# Varying a minibinder against a polyketide cyclase

The target was a polyketide cyclase from Actinomycetota.

Target sequence: MARYRCTIETPLSVEDAFDYMARFSHASEWDPSVVRAEMVTDEPVGEGSEFEVVVRSLGREMPFRYRVTEHDRPRRVVLRAERGSIVSEDTVTVTALSVGGSAVTYDAELRLSGPARILDPLLGLLFQGIGRKAESGLRRELGKDRS

Starting binder sequence: NKMIEKMMEMFSFAIMNGAPVEDIVELLEEFEKEPKEEEEDEEEEDVLDAMWLVLQALPDFREFRRRRRRRR

Co-folded model of the target and the binder:
């Protein structure tokens, strides 16, 4: 199992930071492997909301259907997707900073099971690179004032 | 499936021995061109998806993609 966790400070309020992250269609803005992402359920974003997030590598597209499994605004949201042997679960927590702004913790888990399980240890060794790229995108996007 | 397991072993071996990203990409592209299984198997597609995810985790993959796009 691969896991990457980072904490990013942002000038956004806890509500604004949470709302940006919980709307997972925004993933195309911060994750360079995502070519498109959209909400496929009706507003508002909450528990049970679903997002189709398409990851592309060269000519291969892999659509992931993320479902919000926990929604505790503005503190915590959990999203989970399963596609064949690939299981992705992302946890976002948001806390206020005493100096103003917010701290956003992004905790990504990725696991390969079933027929692909042989590759899971290898993914675990290499996943930090994927996480660092996503973190860089998040720092860029959360550094913007979106009030 | 014995073929799928061999694919994963070859892929893992290449990565663990530091093969150039270009060689690993070529290996995956050859795996995708072997459609002759009598049973089109969701298992093969699952494994290919997983291999492409692992490839994206390699530190040199972004540089390879950039070089490949410039040549086209």
């Amino acid at each position: 199992m691969a896991r990457y966790r980072c904490t990013i400070e942002t000038p956004l309020s806890v509500e604004d930071a949470f709302d940006y992250m919980a709307r997972f269609s925004h993933a195309s803005e911060w994750d360079p492997s995502v070519v498109r992402a959209e909400m496929v359920t009706d507003e508002p974003v909450g528990e049970g909301s679903e997002f189709e997030v398409v990851v592309r590598s060269l000519g291969r597209e892999m659509p992931f259907r993320y479902r919000v499994t926990e929604h505790d605004r503005p503190r915590r949201v959990v999203l989970r997707a399963e596609r064949g042997s690939i299981v992705s679960e992302d946890t976002v927590t948001v806390t206020a900073l005493s100096v103003g702004g917010s701290a956003v913790t992004y905790d990504a888990e990725l696991r390969l099971s079933g027929p692909a399980r042989i590759l899971d240890p290898l993914l675990g060794l290499l996943f930090q690179g994927i996480g660092r790229k996503a973190e860089s995108g998040l720092r860029r996007e959360l550094g913007k004032d979106r009030s | 499936n014995k073929m799928i397991e061999k694919m994963m072993e070859m892929f893992s071996f290449a990565i663990m021995n530091g093969a150039p990203v270009e060689d690993i990409v070529e290996l995956l592209e050859e795996f995708e061109k072997e459609p002759k299984e009598e049973e089109e198997d969701e298992e093969e597609e699952d494994v290919l998806d997983a291999m492409w995810l692992v490839l994206q985790a390699l530190p040199d993959f972004r540089e390879f993609r950039r070089r490949r796009r410039r040549r086209r």

Every structure and binding outcome here was computed, and none was measured in an assay.

## 1. Positions 43 and 56

With p.Glu43Pro and p.Gln56Met, both in the binder's third helix, predicted affinity was about unchanged from the starting design, which remained the reference. Proline kept glutamate's contact with target Pro115. Methionine gave up glutamine's hydrogen bond to the backbone of target Arg56, but lay against target Ser33 and Val55 as well as Ser57. The added packing may have offset the lost bond, though the two swaps could also have masked each other.

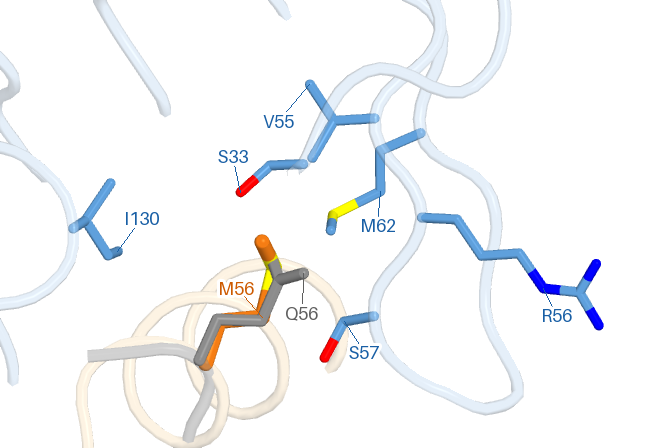
The p.Gln56Met swap near target Ser33, Val55, Arg56 and Ser57, with the old side chain gray, the new one orange and target residues blue. In every panel, a dashed line is a polar contact in that particular model; a bond that most other predictions lack is treated as absent in the text.

## 2. Positions 48 and 49

The variant carrying p.Leu48Ile and p.Asp49Leu was expected to be a weaker binder and was dropped. Binder Asp49 had formed salt bridges with target Arg60 and Arg83. Leucine rested against target Met62, Arg83 and Ile86 but could not pair with a charge, and binder Ile48 lost leucine's contact with target Arg60. Binder Glu45 also lost its bridge to that arginine. Removing an acid from this basic patch was a plausible cause, though neither swap was tried alone.

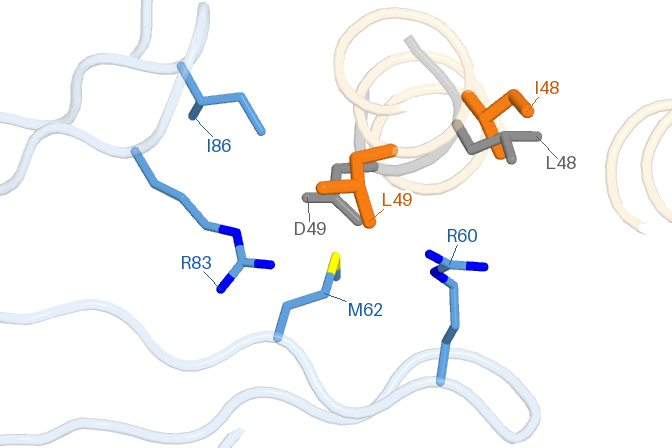
The p.Asp49Leu and p.Leu48Ile swaps with target Arg60, Met62, Arg83 and Ile86.

## 3. Positions 46 and 53

Together, p.Asp46Glu and p.Leu53Ile were favored by the calculation, and this variant became the reference. Binder Glu46 kept aspartate's hydrogen bond to target Ser85 and its contact with Gly84, while the longer side chain also reached target Pro115. At binder position 53, packing moved from target Ile86 and Leu110 to Met62. Spanning two target loops may have helped, but the credit could not be divided between the swaps.

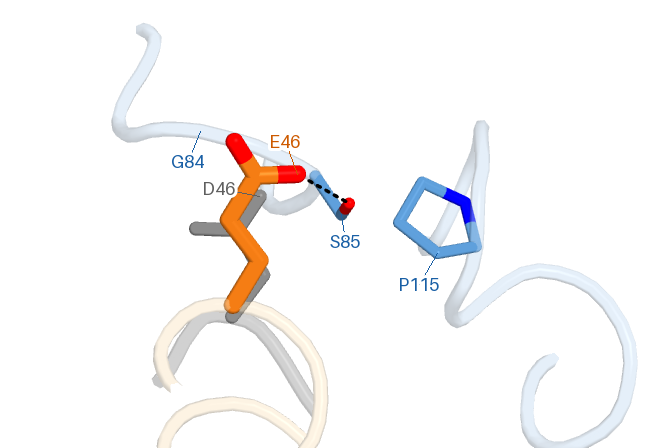
The p.Asp46Glu swap beside target Gly84, Ser85 and Pro115.

## 4. Positions 53 and 57

Combining p.Ile53Val with p.Ala57Lys was expected to reduce affinity sharply, and the reference stood. No reliable complex emerged. In the reference, binder Ile53 had touched target Met62, and binder Ala57 had nestled against target Leu126 and Ile130. A long, charged lysine probably fitted poorly in that hydrophobic space, while valine would have offered less surface for packing.

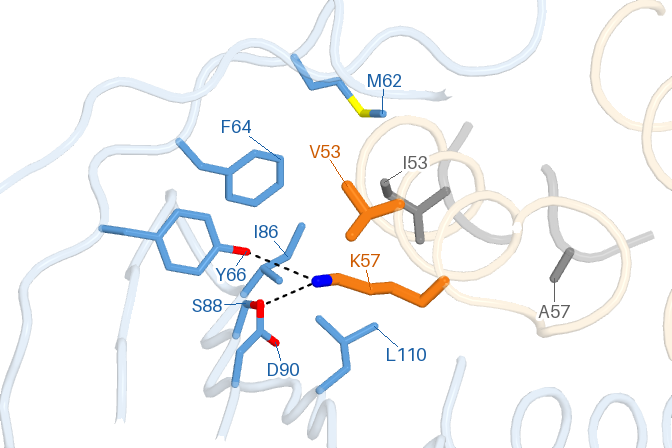
The p.Ile53Val and p.Ala57Lys swaps with target Met62, Phe64, Ile86 and Leu110.

## 5. Position 43

On its own, p.Glu43Pro was disfavored by the calculation and was not kept. The binder residue touched target Pro115 before and after, although the distant binder Arg65 lost contact with target Leu58. These contacts did not explain the decline. The same swap had been part of a neutral pair in variant 1, so its effect may have depended on the surrounding sequence.

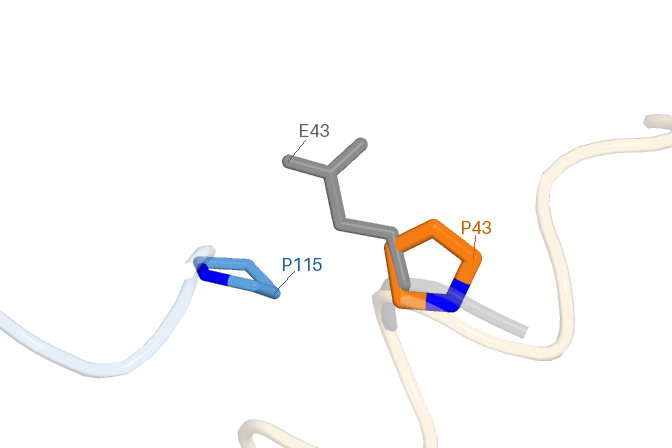
The p.Glu43Pro swap next to target Pro115.

## 6. Position 49

The p.Asp49Glu variant was expected to be a stronger binder and replaced the reference. Glutamate kept the salt bridge to target Arg83 and the contact with Met62, but lost the bridge to Arg60, as did binder Glu45. Further along the helix, binder Leu55 met target Leu58, and binder Asp60 met target Gly129 and Lys133. Binder Gln56 lost its backbone hydrogen bond to the target. A longer acid perhaps let the helix settle differently while staying paired with the basic patch.

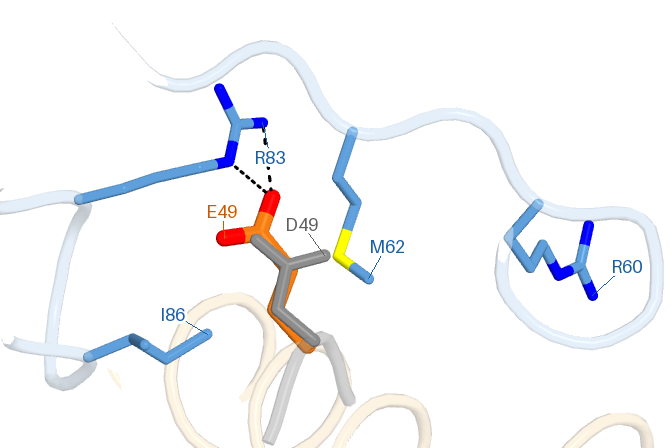
The p.Asp49Glu swap among target Arg60, Met62, Arg83 and Ile86.

## 7. Position 47

Introducing p.Val47Leu was expected to weaken binding greatly, so valine stayed. Binder Val47 had sat against Pro115 and Ala116 in a target loop, whereas the leucine variant could not be placed on the target with confidence. Both residues are hydrophobic, which suggested that leucine's extra length or different branching was the difficulty.

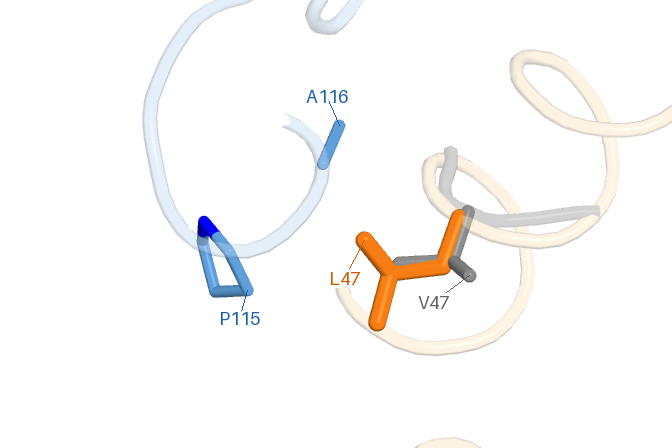
The p.Val47Leu swap by target Pro115 and Ala116.

## 8. Position 54

The calculation strongly disfavored p.Val54Thr, and it was discarded. Threonine, close to valine in shape, still touched target Leu122 and Leu123. However, it brought a hydroxyl against side chains that cannot hydrogen-bond, a likely penalty. The contacts that binder Leu55 and Asp60 had gained in variant 6 also disappeared, although binder Glu45 recovered its bridge to target Arg60.

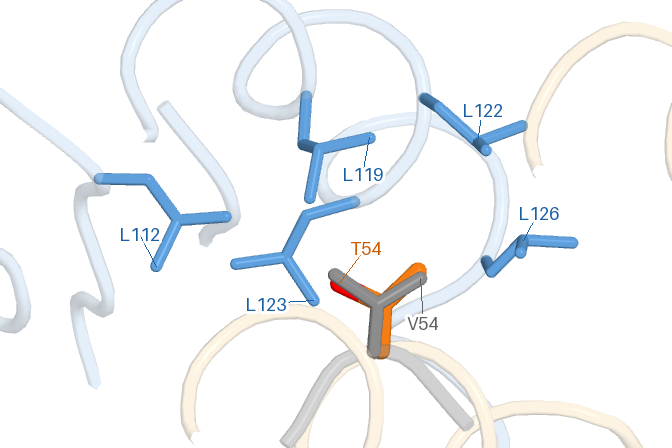
The p.Val54Thr swap amid target Leu112, Leu119, Leu122, Leu123 and Leu126.

## 9. Positions 59 and 64

The pair p.Pro59Lys and p.Phe64Met was expected to enhance affinity and was carried forward as the reference. Binder Pro59 had made no lasting target contact, whereas lysine lay against target Leu58. Binder Phe64 had touched target Arg132, and the flexible methionine added Gln128 and Gly129. Binder Glu45 and Glu49 both regained salt bridges to target Arg60, and binder Gln56 bonded to the backbone of target Leu58.

Proline lacks the amide hydrogen that a helix needs, so its removal may also have steadied the binder's third helix. Neither swap was isolated.

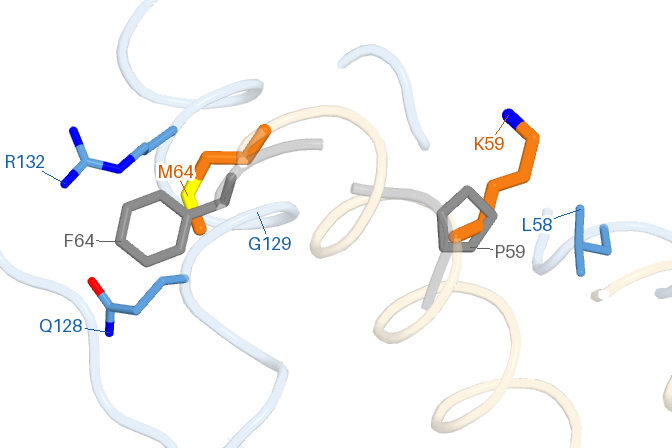
The p.Phe64Met and p.Pro59Lys swaps with target Leu58, Gln128, Gly129 and Arg132.

## 10. Positions 5 and 46

With p.Glu5Met and p.Glu46Asn, the design was expected to be a much weaker binder and was set aside. Its position on the target was uncertain. Glu5, in the binder's first helix, had had no consistent target contact, while binder Glu46 had bonded to target Ser85 and touched Gly84 and Pro115. Aspartate had also made that bond, so the loss of charge may have mattered more than length, though an effect at position 5 remained possible.

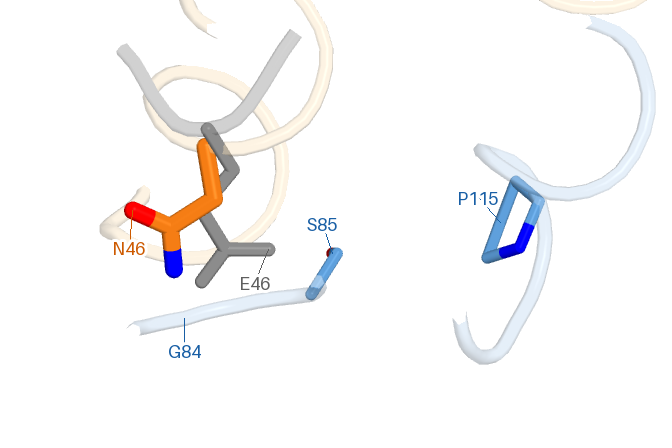
The p.Glu46Asn swap near target Gly84, Ser85 and Pro115.

## 11. Positions 54 and 56

Pairing p.Val54Thr with p.Gln56His was heavily disfavored by the calculation, leaving the reference unchanged. No dependable binding mode was found. Binder Val54 had faced target Leu122 and Leu123, and binder Gln56 had touched target Ser57 while bonding to the backbone of target Leu58. Threonine had already fared badly alone, so histidine's share could not be judged from this variant.

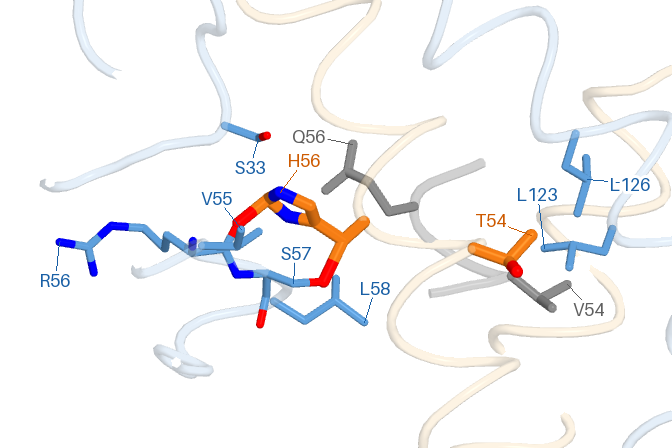
The p.Val54Thr and p.Gln56His swaps with target Ser57, Leu58, Leu123 and Leu126.

## 12. Positions 16 and 54

A variant with p.Met16Leu and p.Val54Thr was expected to lose much of the reference's affinity and was rejected. It gave no trustworthy complex. Met16, in the binder's first helix, had only grazed target Leu122, whereas binder Val54 had packed against both Leu122 and Leu123. The polar threonine was the likelier cause, given variant 8.

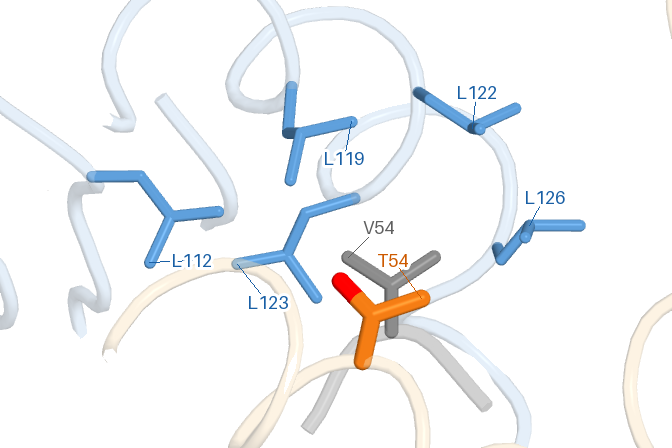
The p.Val54Thr swap, with the variant overlaid on the earlier design's placement, near target Leu119, Leu122, Leu123 and Leu126.

## 13. Position 56

By itself, p.Gln56His was expected to reduce affinity severely, and glutamine was retained. The variant had no well-defined placement. Binder Gln56 had lain along target Ser57 and bonded to the backbone of target Leu58. Methionine had been tolerated in variant 1 without a hydrogen bond, so the trouble may have been histidine's rigid ring, in a spot that suited a slender, flexible chain.

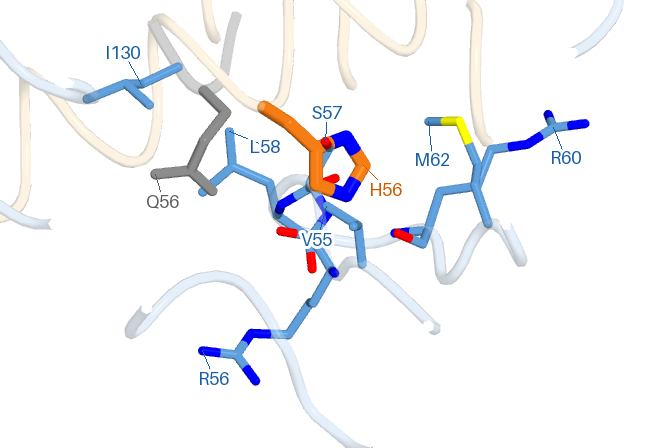
The p.Gln56His swap, with the variant superimposed on the earlier design's placement, beside target Arg56, Ser57 and Leu58.

## 14. Positions 56 and 58

The combination of p.Gln56His and p.Leu58Ala was strongly disfavored by the calculation and was not adopted. Here histidine bonded to target Ser57 and touched Ile130, but the bond to the target's Leu58 backbone was gone. The binder's own Leu58 had packed against target Leu126, which alanine scarcely reached. Binder Ile15 lost target Leu122 and binder Glu32 lost target Arg60, while binder Ile24 and Met51 gained hydrophobic contacts. Because histidine alone had fared poorly, alanine's cost was unclear.

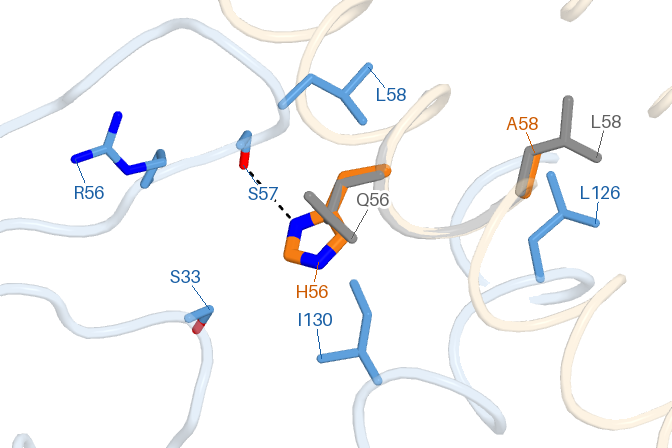
The p.Gln56His and p.Leu58Ala swaps with target Ser57, Leu58, Leu126 and Ile130.

## 15. Positions 53 and 60

Making p.Ile53Leu and p.Asp60Ala was expected to yield a far weaker binder, so the reference held. The modelled complex was unreliable. Binder Ile53 had touched target Met62 and Ile86. Binder Asp60 had lain against target Gly129 and Ile130 and formed a salt bridge with Lys133, which alanine could not do. That loss was a plausible cause, but the return to leucine also undid a swap from variant 3 and may have contributed.

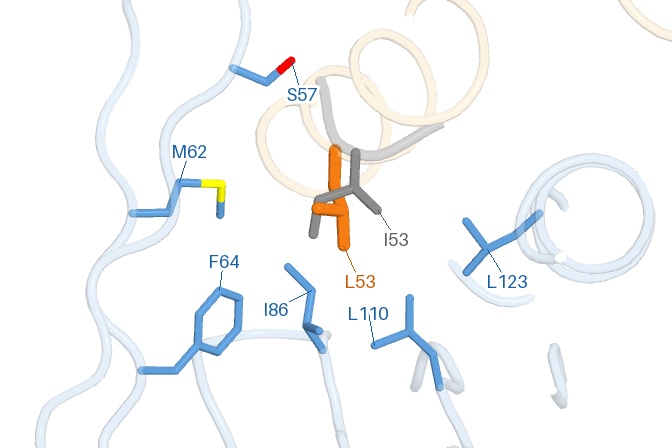
The p.Ile53Leu swap among target Met62, Phe64, Ile86 and Leu110.

## 16. Position 63

The single swap p.Glu63Met was expected to reduce affinity markedly and was dropped. The variant found no convincing place on the target. Binder Glu63 had only brushed target Lys133, too little contact to explain so large a change. Its negative charge may have helped at a distance, near this basic stretch of the target helix.

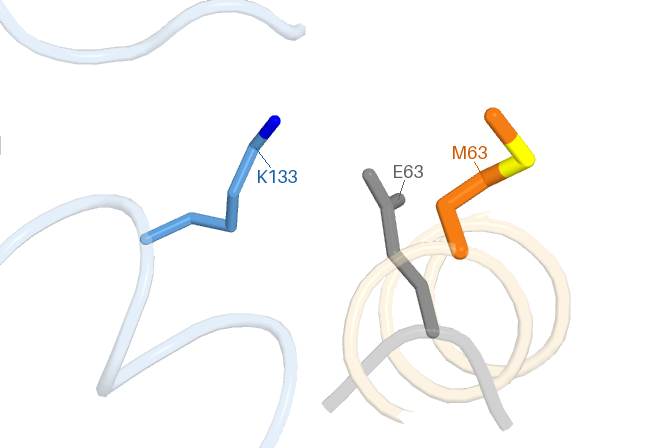
The p.Glu63Met swap near target Lys133.

## 17. Positions 55 and 64

Together, p.Leu55Ser and p.Met64Asn were sharply disfavored by the calculation, and the reference was kept. No confident arrangement resulted. Binder Leu55 had covered target Leu58, and binder Met64 had stretched across target Gln128, Gly129 and Arg132. Both replacements were smaller and polar, so they probably gave up packing, though their separate costs were unknown.

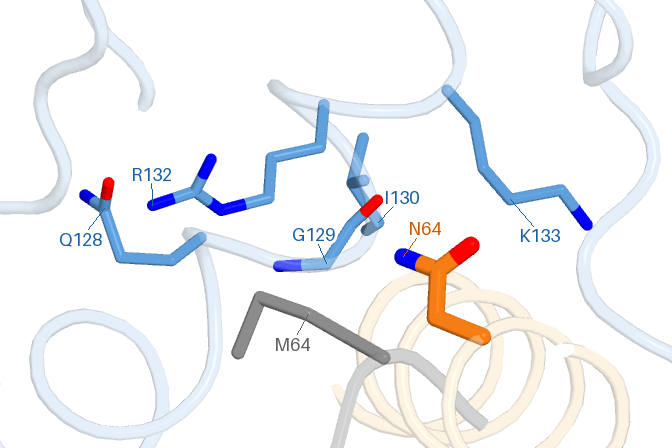
The p.Met64Asn swap, with the variant overlaid on the earlier design's placement, beside target Gln128, Gly129 and Arg132.

## The best design

Variant 9 was the best overall, carrying p.Asp46Glu, p.Asp49Glu, p.Leu53Ile, p.Pro59Lys and p.Phe64Met. It was expected to be a much stronger binder than the starting design, and its interface was predicted with confidence.

Final binder sequence: NKMIEKMMEMFSFAIMNGAPVEDIVELLEEFEKEPKEEEEDEEEEEVLEAMWIVLQALKDFREMRRRRRRRR

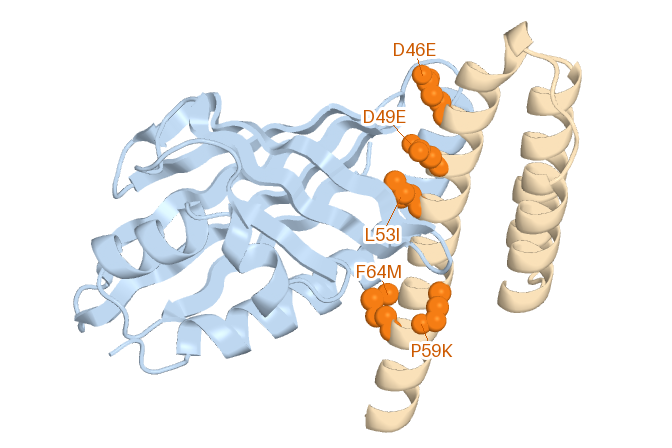
The whole final complex, with the target pale blue, the binder pale orange and side chains that differ from the start as orange spheres.

## What this target wants from a binder

The predictions favored a helix with a closely fitted hydrophobic face. Binder Val47 met target Pro115, Ala50 met target Leu112, and Ile53 met target Met62 and Ile86. Binder Val54, Ala57, Leu58 and Phe61 lined the target helix from Leu122 to Ile130, supported by binder Met8, Phe11 and Ile15 against target Ile118, Leu119 and Leu122.

Around that face, the predictions favored acids: binder Glu49 for target Arg60 and Arg83, binder Glu46 for target Ser85, and binder Asp60 and Glu63 near target Lys133. Binder Glu32 and Glu45 also paired with target Arg60, but were never varied. Long, flexible side chains suited binder positions 56, 59 and 64, although the evidence for the last two came from paired swaps.

Among single swaps, the calculation argued against proline at binder position 43, leucine at 47, threonine at 54, histidine at 56 and methionine at 63. Less certainly, because they came in pairs, it argued against lysine at 57, small polar residues at 55 and 64, and removing the charge at 46, 49 or 60.